The target is a DUF2344 domain-containing protein.

Target sequence: MARGYLLTVRAAGRTVQRERFDTLEGALDALQARGLGFAEAPSTGTVSAPLMRDFDPVQQVRARLELKGPGRVRAGVDVRGDGSAEAYTGRVRRRLVQLAPGESAWSGLRRVLDP

Starting nanobody, numbered sequentially along the chain: EVQLVESGGGLVQPGGSLRLSCAASGFEFKDFAMSWVRQAPGKGLEWIGRIFPSGSAEYNPSLKSLVTISRDNSKNTLYLQMNSLRAEDTATYYCATSDGGGANYHFKYWGQGTTVTVSS

All structures and binding changes described here were predicted by computer, not measured in the laboratory.

The first variant combined S54R, D99G, G100W and G102N, and was expected to bind far less tightly than the starting design, which served as the baseline. In the binder's CDR2, Ser54 had rested against target Glu25 and hydrogen-bonded to target Asp29, while Asp99 in CDR3 had bonded to target Ser104. The edits replaced both polar side chains and enlarged two glycines at the edge of the interface. The variant could not be placed reliably, so the cause was uncertain, and it was discarded.

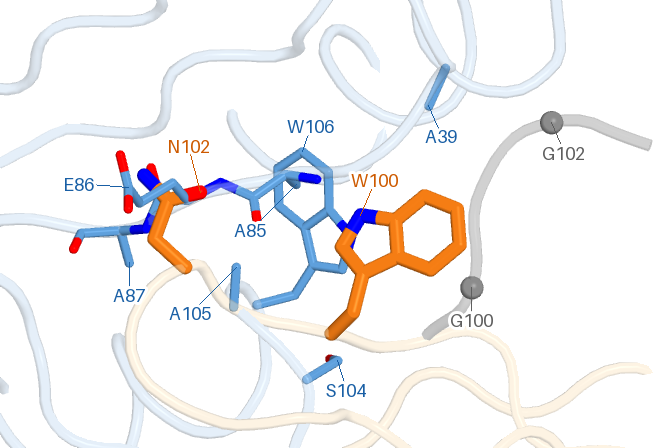
G100W and G102N overlaid on the baseline pose near target Ala39, Ser104 and Trp106, with old side chains in gray, new ones in orange and target residues in blue. Only one of the repeated predictions is pictured each time, with dashes for its possible hydrogen bonds; the text follows the consensus of the predictions, so the two can differ.

For A33S, S54K, G100Y and G102V, the prediction was that binding deteriorated sharply. Binder Ala33 had only grazed target Gln32, and the two CDR3 glycines had lain lightly against the helix bearing target Leu36 and Glu40. No dependable pose emerged. Larger residues may have crowded or stiffened CDR3, or lysine may have been a poor substitute for the short serine beside target Asp29. The baseline stood.

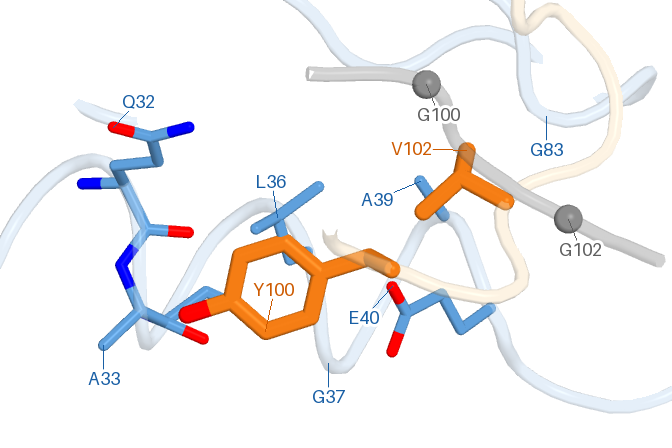
G100Y and G102V overlaid on the baseline pose near target Leu36, Ala39 and Glu40.

After D31Y, A33S and R50W, predicted binding improved. In CDR1, Tyr31 kept the aspartate's contacts with target Ser107, Arg110 and Arg111 and reached farther to hydrogen-bond with target Asp114. A tyrosine ring can lie along arginines while its hydroxyl donates to a carboxylate, which an aspartate would repel. Binder Ser33 turned a glancing contact with target Gln32 into a hydrogen bond.

In CDR2, Trp50 gave up the arginine's salt bridge to target Glu40 but lay against target Gln32 as well as Leu36, a nonpolar partner suited to its ring. The pose shifted, so that the backbone of binder Asp99 also bonded to target Gln32 and binder Phe52 left target Ala33. No single edit could take the credit, and all three entered the new baseline.

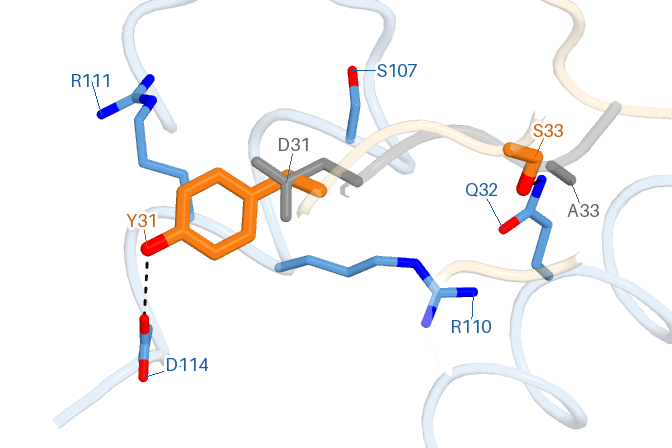
D31Y and A33S with target Gln32, Ser107, Arg110, Arg111 and Asp114.

In the variant with E28D, Y31E and S98T, the binder's modelled hold on the target was much weaker. Binder Glu28 had scarcely reached target Arg111, and binder Ser98 had made no lasting contact. Suspicion therefore fell on Y31E, which removed the ring and brought a negative charge toward target Asp114, although there was no reliable pose to confirm this. The edits were dropped.

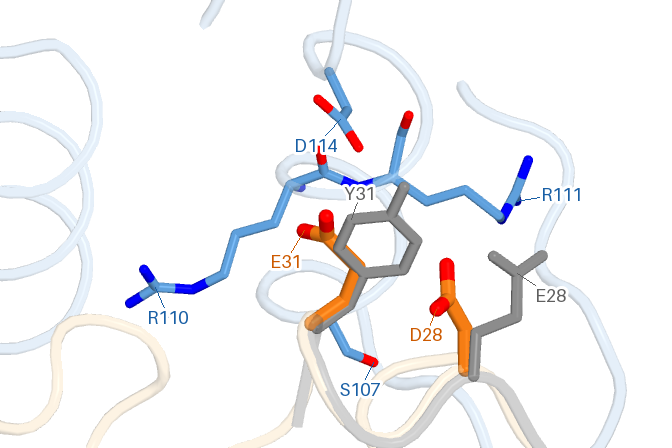
Y31E and E28D overlaid on the baseline pose near target Ser107, Arg110, Arg111 and Asp114.

The F32L, S33M, S56G and G100Y variant was predicted to bind less tightly than the baseline. Binder Phe32 had covered target Gly102, Glu103 and Ser107, whereas leucine only brushed that patch. Binder Met33 reached target Leu36 and still touched Gln32, but without serine's hydrogen bond. Binder Gly56 lost a faint contact with target Asp29, and Tyr100 in CDR3 added little. As the pose shifted, binder Asp99 lost its backbone bond to target Gln32 and its contact with target Trp106. The added nonpolar contact apparently did not repay these losses, and the variant was set aside.

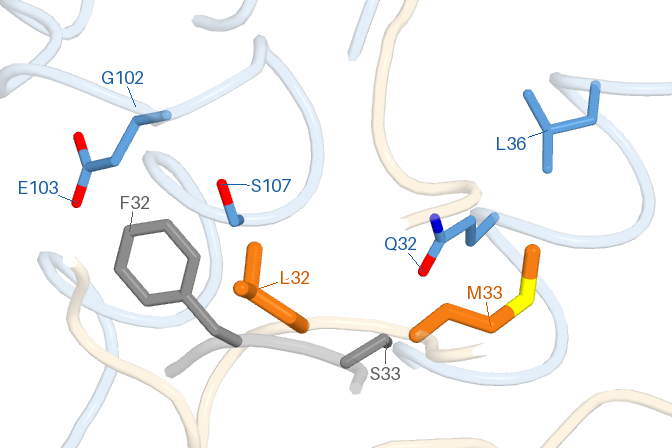
F32L and S33M with target Gln32, Leu36, Gly102, Glu103 and Ser107.

The computed result for Y31D, S33A, W50R and F52Y was a decline in binding. Three of these edits restored starting residues, recovering the salt bridge to target Glu40 but surrendering the side-chain hydrogen bonds to target Asp114 and Gln32. Binder Tyr52 lay on target Asp29 and Gln32 as phenylalanine had, and also met target Ala33. New bonds from binder Ser54 to target Asp29 and from binder Asp99 to target Ser107 seemingly did not compensate, so the baseline was retained.

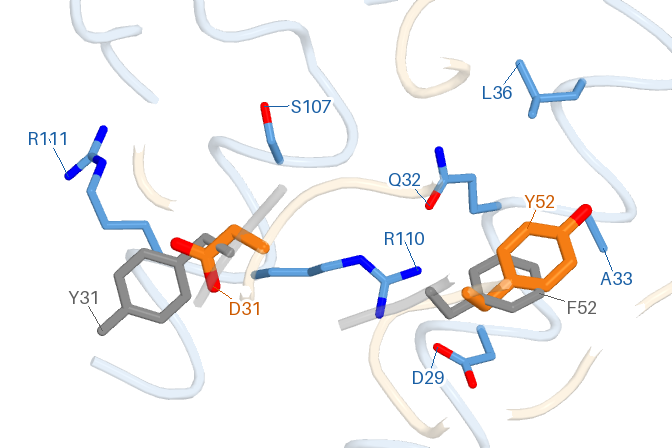
Y31D and F52Y with target Asp29, Gln32, Ala33, Ser107 and Arg110.

Predicted binding after Y31G, F32L, S54P and Y109R fell steeply. The binder lost three aromatic side chains: Tyr31 from the helix around target Arg110, and Phe32 and Tyr109 from beside target Gly102. Proline also removed the hydroxyl of binder Ser54 and would have constrained the CDR2 turn. Without a trustworthy pose, these effects could not be weighed, and none of the edits was kept.

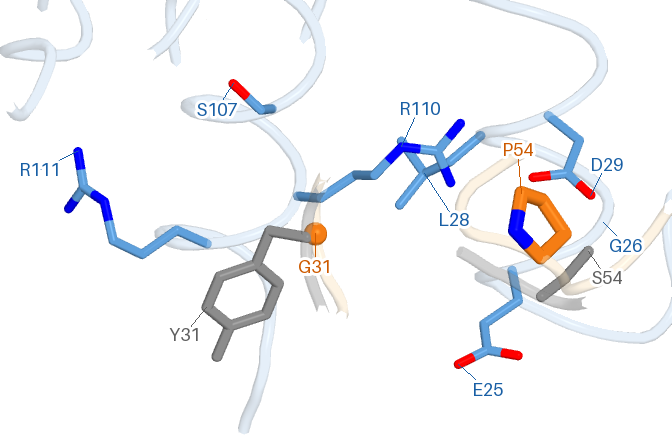
Y31G and S54P overlaid on the baseline pose near target Glu25, Asp29, Ser107 and Arg110.

The variant carrying F32D, W50F and F52Y was expected to bind about as well as the baseline. Binder Asp32 retained only a light touch on target Ser107, and the smaller Phe50 lost target Leu36 and hardly reached Gln32. Binder Tyr52 preserved the ring contacts with target Asp29 and Gln32. Elsewhere, binder Tyr105 settled against target Glu40 and hydrogen-bonded to it, perhaps offsetting the lost packing. With no clear gain, the baseline stayed.

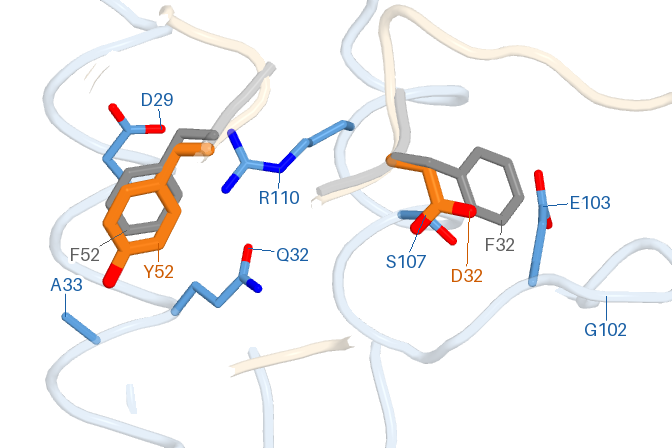
F52Y and F32D with target Asp29, Gln32, Gly102, Glu103 and Ser107.

For E28D, Y31F, W50R and G100I, the prediction was weaker binding. Binder Phe31 touched the same target residues as tyrosine but, lacking the hydroxyl, made no hydrogen bond to Asp114. Binder Arg50 regained target Glu40 at the expense of Gln32, which also lost its bond to the backbone of binder Asp99. The binder's Asp28 and Ile100 made little or no contact. The missing hydrogen bonds offered a plausible explanation, though neither was tested alone, and the edits were not adopted.

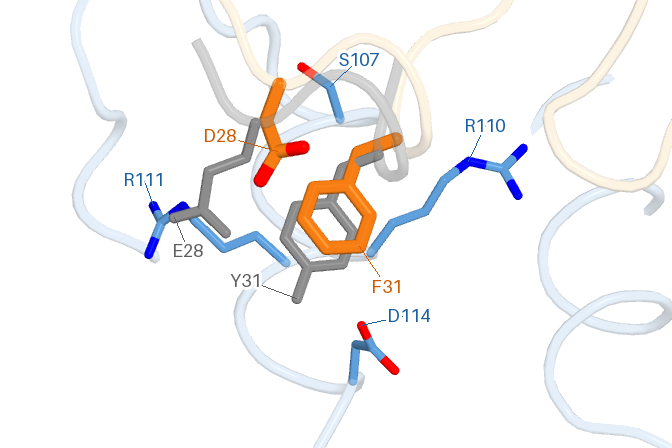
Y31F and E28D with target Ser107, Arg110, Arg111 and Asp114.

Following W50I, F52Y, S54N and Y109S, computed binding deteriorated greatly, and no pose could be assigned with confidence. Binder Tyr52 had already appeared in a variant that matched the baseline, making it a less likely cause. More probable were the loss of binder Trp50 from target Gln32 and Leu36, a longer side chain beside target Asp29, or the loss of binder Tyr109 from target Gly102. The baseline was unchanged.

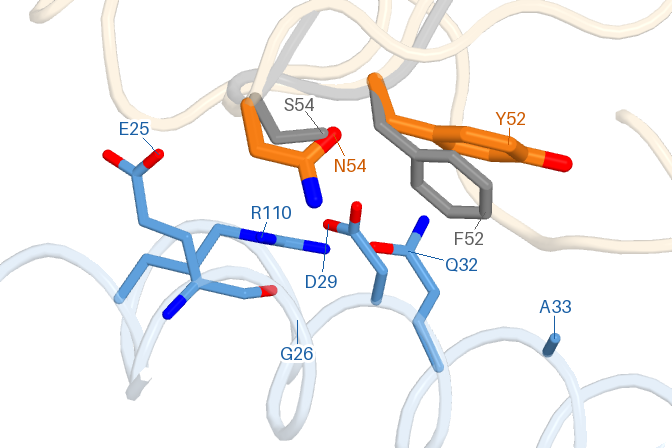
S54N and F52Y overlaid on the baseline pose near target Glu25, Asp29, Gln32 and Ala33.

With E28I, K30R, Y31D and Y105F, the binder's predicted grip was far weaker. In the baseline, binder Lys30 and Tyr31 had both engaged target Asp114, through a salt bridge and a hydrogen bond respectively. Arginine conserved the positive charge, but aspartate put an acid in place of the donor, which may have disrupted this pairing. The other two positions had made only marginal contacts. The variant had no reliable pose and was discarded.

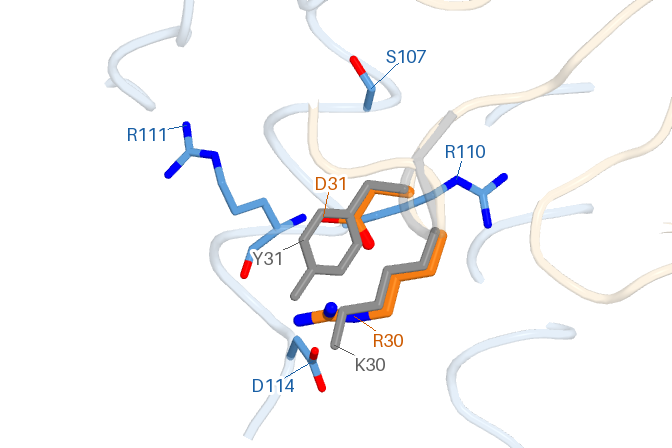
Y31D and K30R overlaid on the baseline pose near target Ser107, Arg110, Arg111 and Asp114.

The E28I, Y31E and W50R variant was expected to bind much less tightly than the baseline. Besides changing the peripheral binder Glu28, it exchanged two aromatic residues for charged ones, one beside target Arg110 and Asp114 and the other beside target Gln32 and Leu36. Its placement was unresolved, but weakening contact with both target helices at once could account for the result. These edits were also dropped.

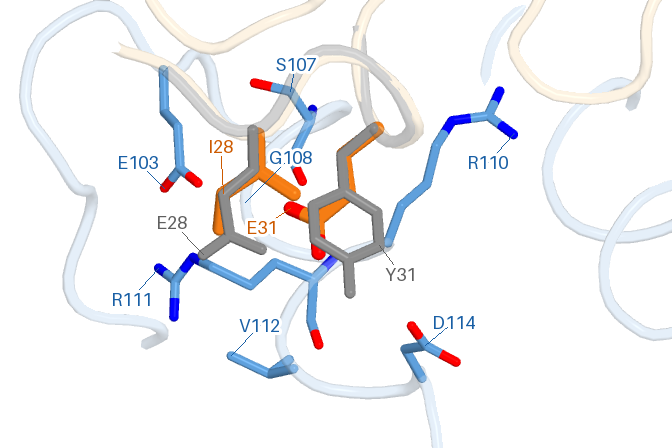
Y31E and E28I overlaid on the baseline pose near target Ser107, Arg110, Arg111 and Asp114.

The modelled outcome of Y31N, F52R, S56D and G100V was a large loss of binding. Asparagine was probably too short to reproduce the reach of binder Tyr31 to target Asp114, and a flexible arginine replaced the ring that had lain on target Asp29 and Gln32. Binder Asp56 may also have been repelled by target Asp29. No credible pose was available to test these ideas, and the baseline remained.

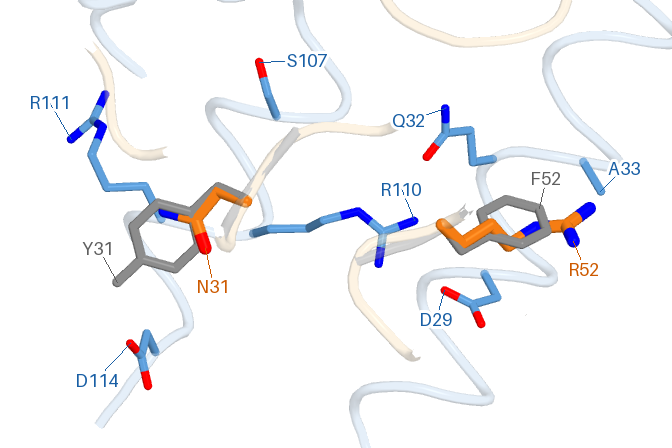
F52R and Y31N overlaid on the baseline pose near target Asp29, Gln32, Arg110 and Asp114.

After E28R, F52Y, D99T and Y109P, predicted binding worsened severely, leaving the binder's position uncertain. Binder Asp99 had linked two parts of the target, bonding to Gln32 through its backbone while also bonding to Ser104 and resting against Trp106. Threonine, branched and uncharged, may not have sustained that arrangement. Proline at binder position 109 removed the ring beside target Gly102 and could have distorted the base of CDR3. Nothing was carried forward.

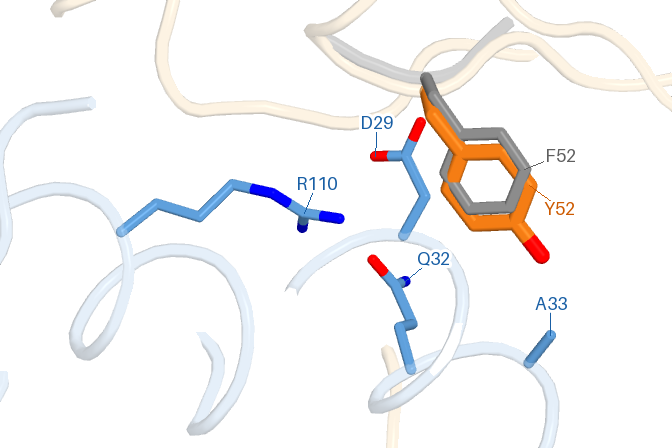
F52Y with target Asp29, Gln32, Ala33 and Arg110.

In the E28D, S54G, G100A and G102H variant, the binder's predicted hold was stronger. Binder Gly54 gave up the serine's contact with target Glu25 and bonded to target Asp29 through its backbone instead. The backbones of binder Gly55 and Ser56 joined it, and binder Phe52 regained target Ala33. Glycine's small size and flexibility probably let the CDR2 turn close around the carboxylate, much as consecutive backbone NH groups often cradle anions in proteins.

The other edits changed little at the interface. Binder Asp28 made no steady contact, binder Ala100 skimmed target Leu36, Ser104 and Trp106, and binder His102 just reached target Glu40. Binder Asp99 lost its contact with target Trp106. The contacts pointed toward S54G without isolating its effect, and all four edits passed into the baseline.

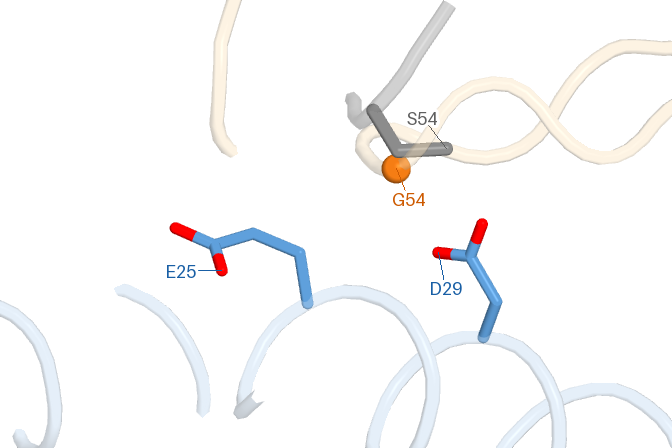
S54G with target Glu25 and Asp29.

The K30R, Y31D and S56R variant was predicted to bind far less tightly than this new baseline. It altered both CDR1 partners of target Asp114 and replaced binder Ser56, which now bonded to target Asp29 through both backbone and side chain. Arginine offered a complementary charge there but may have been too bulky for the turn. No reliable pose was found, and the edits were rejected.

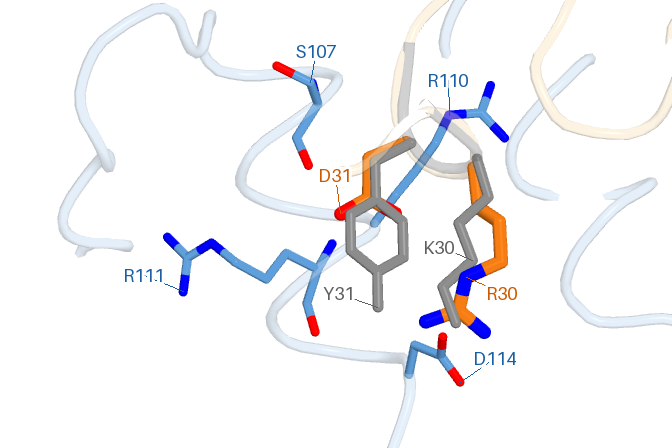
Y31D and K30R overlaid on the baseline pose near target Ser107, Arg110, Arg111 and Asp114.

The best design overall thus carried E28D, D31Y, A33S, R50W, S54G, G100A and G102H. It was predicted to bind far better than the starting nanobody, with moderate confidence in its modelled interface.

Final sequence: EVQLVESGGGLVQPGGSLRLSCAASGFDFKYFSMSWVRQAPGKGLEWIGWIFPGGSAEYNPSLKSLVTISRDNSKNTLYLQMNSLRAEDTATYYCATSDAGHANYHFKYWGQGTTVTVSS

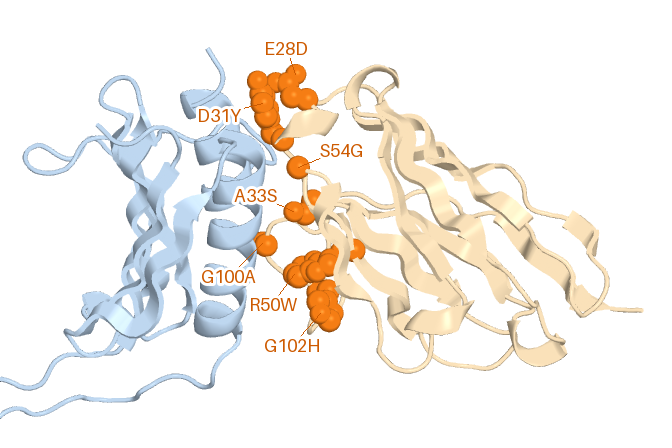
The whole final complex, with the target in pale blue, the binder in pale orange and side chains that differ from the start as orange spheres.

Against this target, the predictions favor aromatic packing on the helices combined with hydrogen bonds to target Asp29, Gln32 and Asp114. In CDR1, they favor Lys30 and Tyr31 to engage target Asp114, with the tyrosine ring against target Arg110 and Arg111, and a small hydroxyl at binder position 33 for target Gln32. In CDR2, they favor tryptophan at 50 beside target Leu36, an aromatic ring at 52, and a compact Gly54, Gly55 and Ser56 turn around target Asp29. In CDR3, they favor keeping Asp99 for target Gln32, Ser104 and Ser107, and Tyr109 beside target Gly102. Binder Phe32 and Trp50 appeared replaceable in one variant that gained a bond elsewhere.

The predictions disfavor replacing binder Tyr31, particularly with an acid, putting bulky or charged residues in the CDR2 turn, and going larger than alanine at binder position 100. Because every variant combined several edits, each of these preferences remains an inference.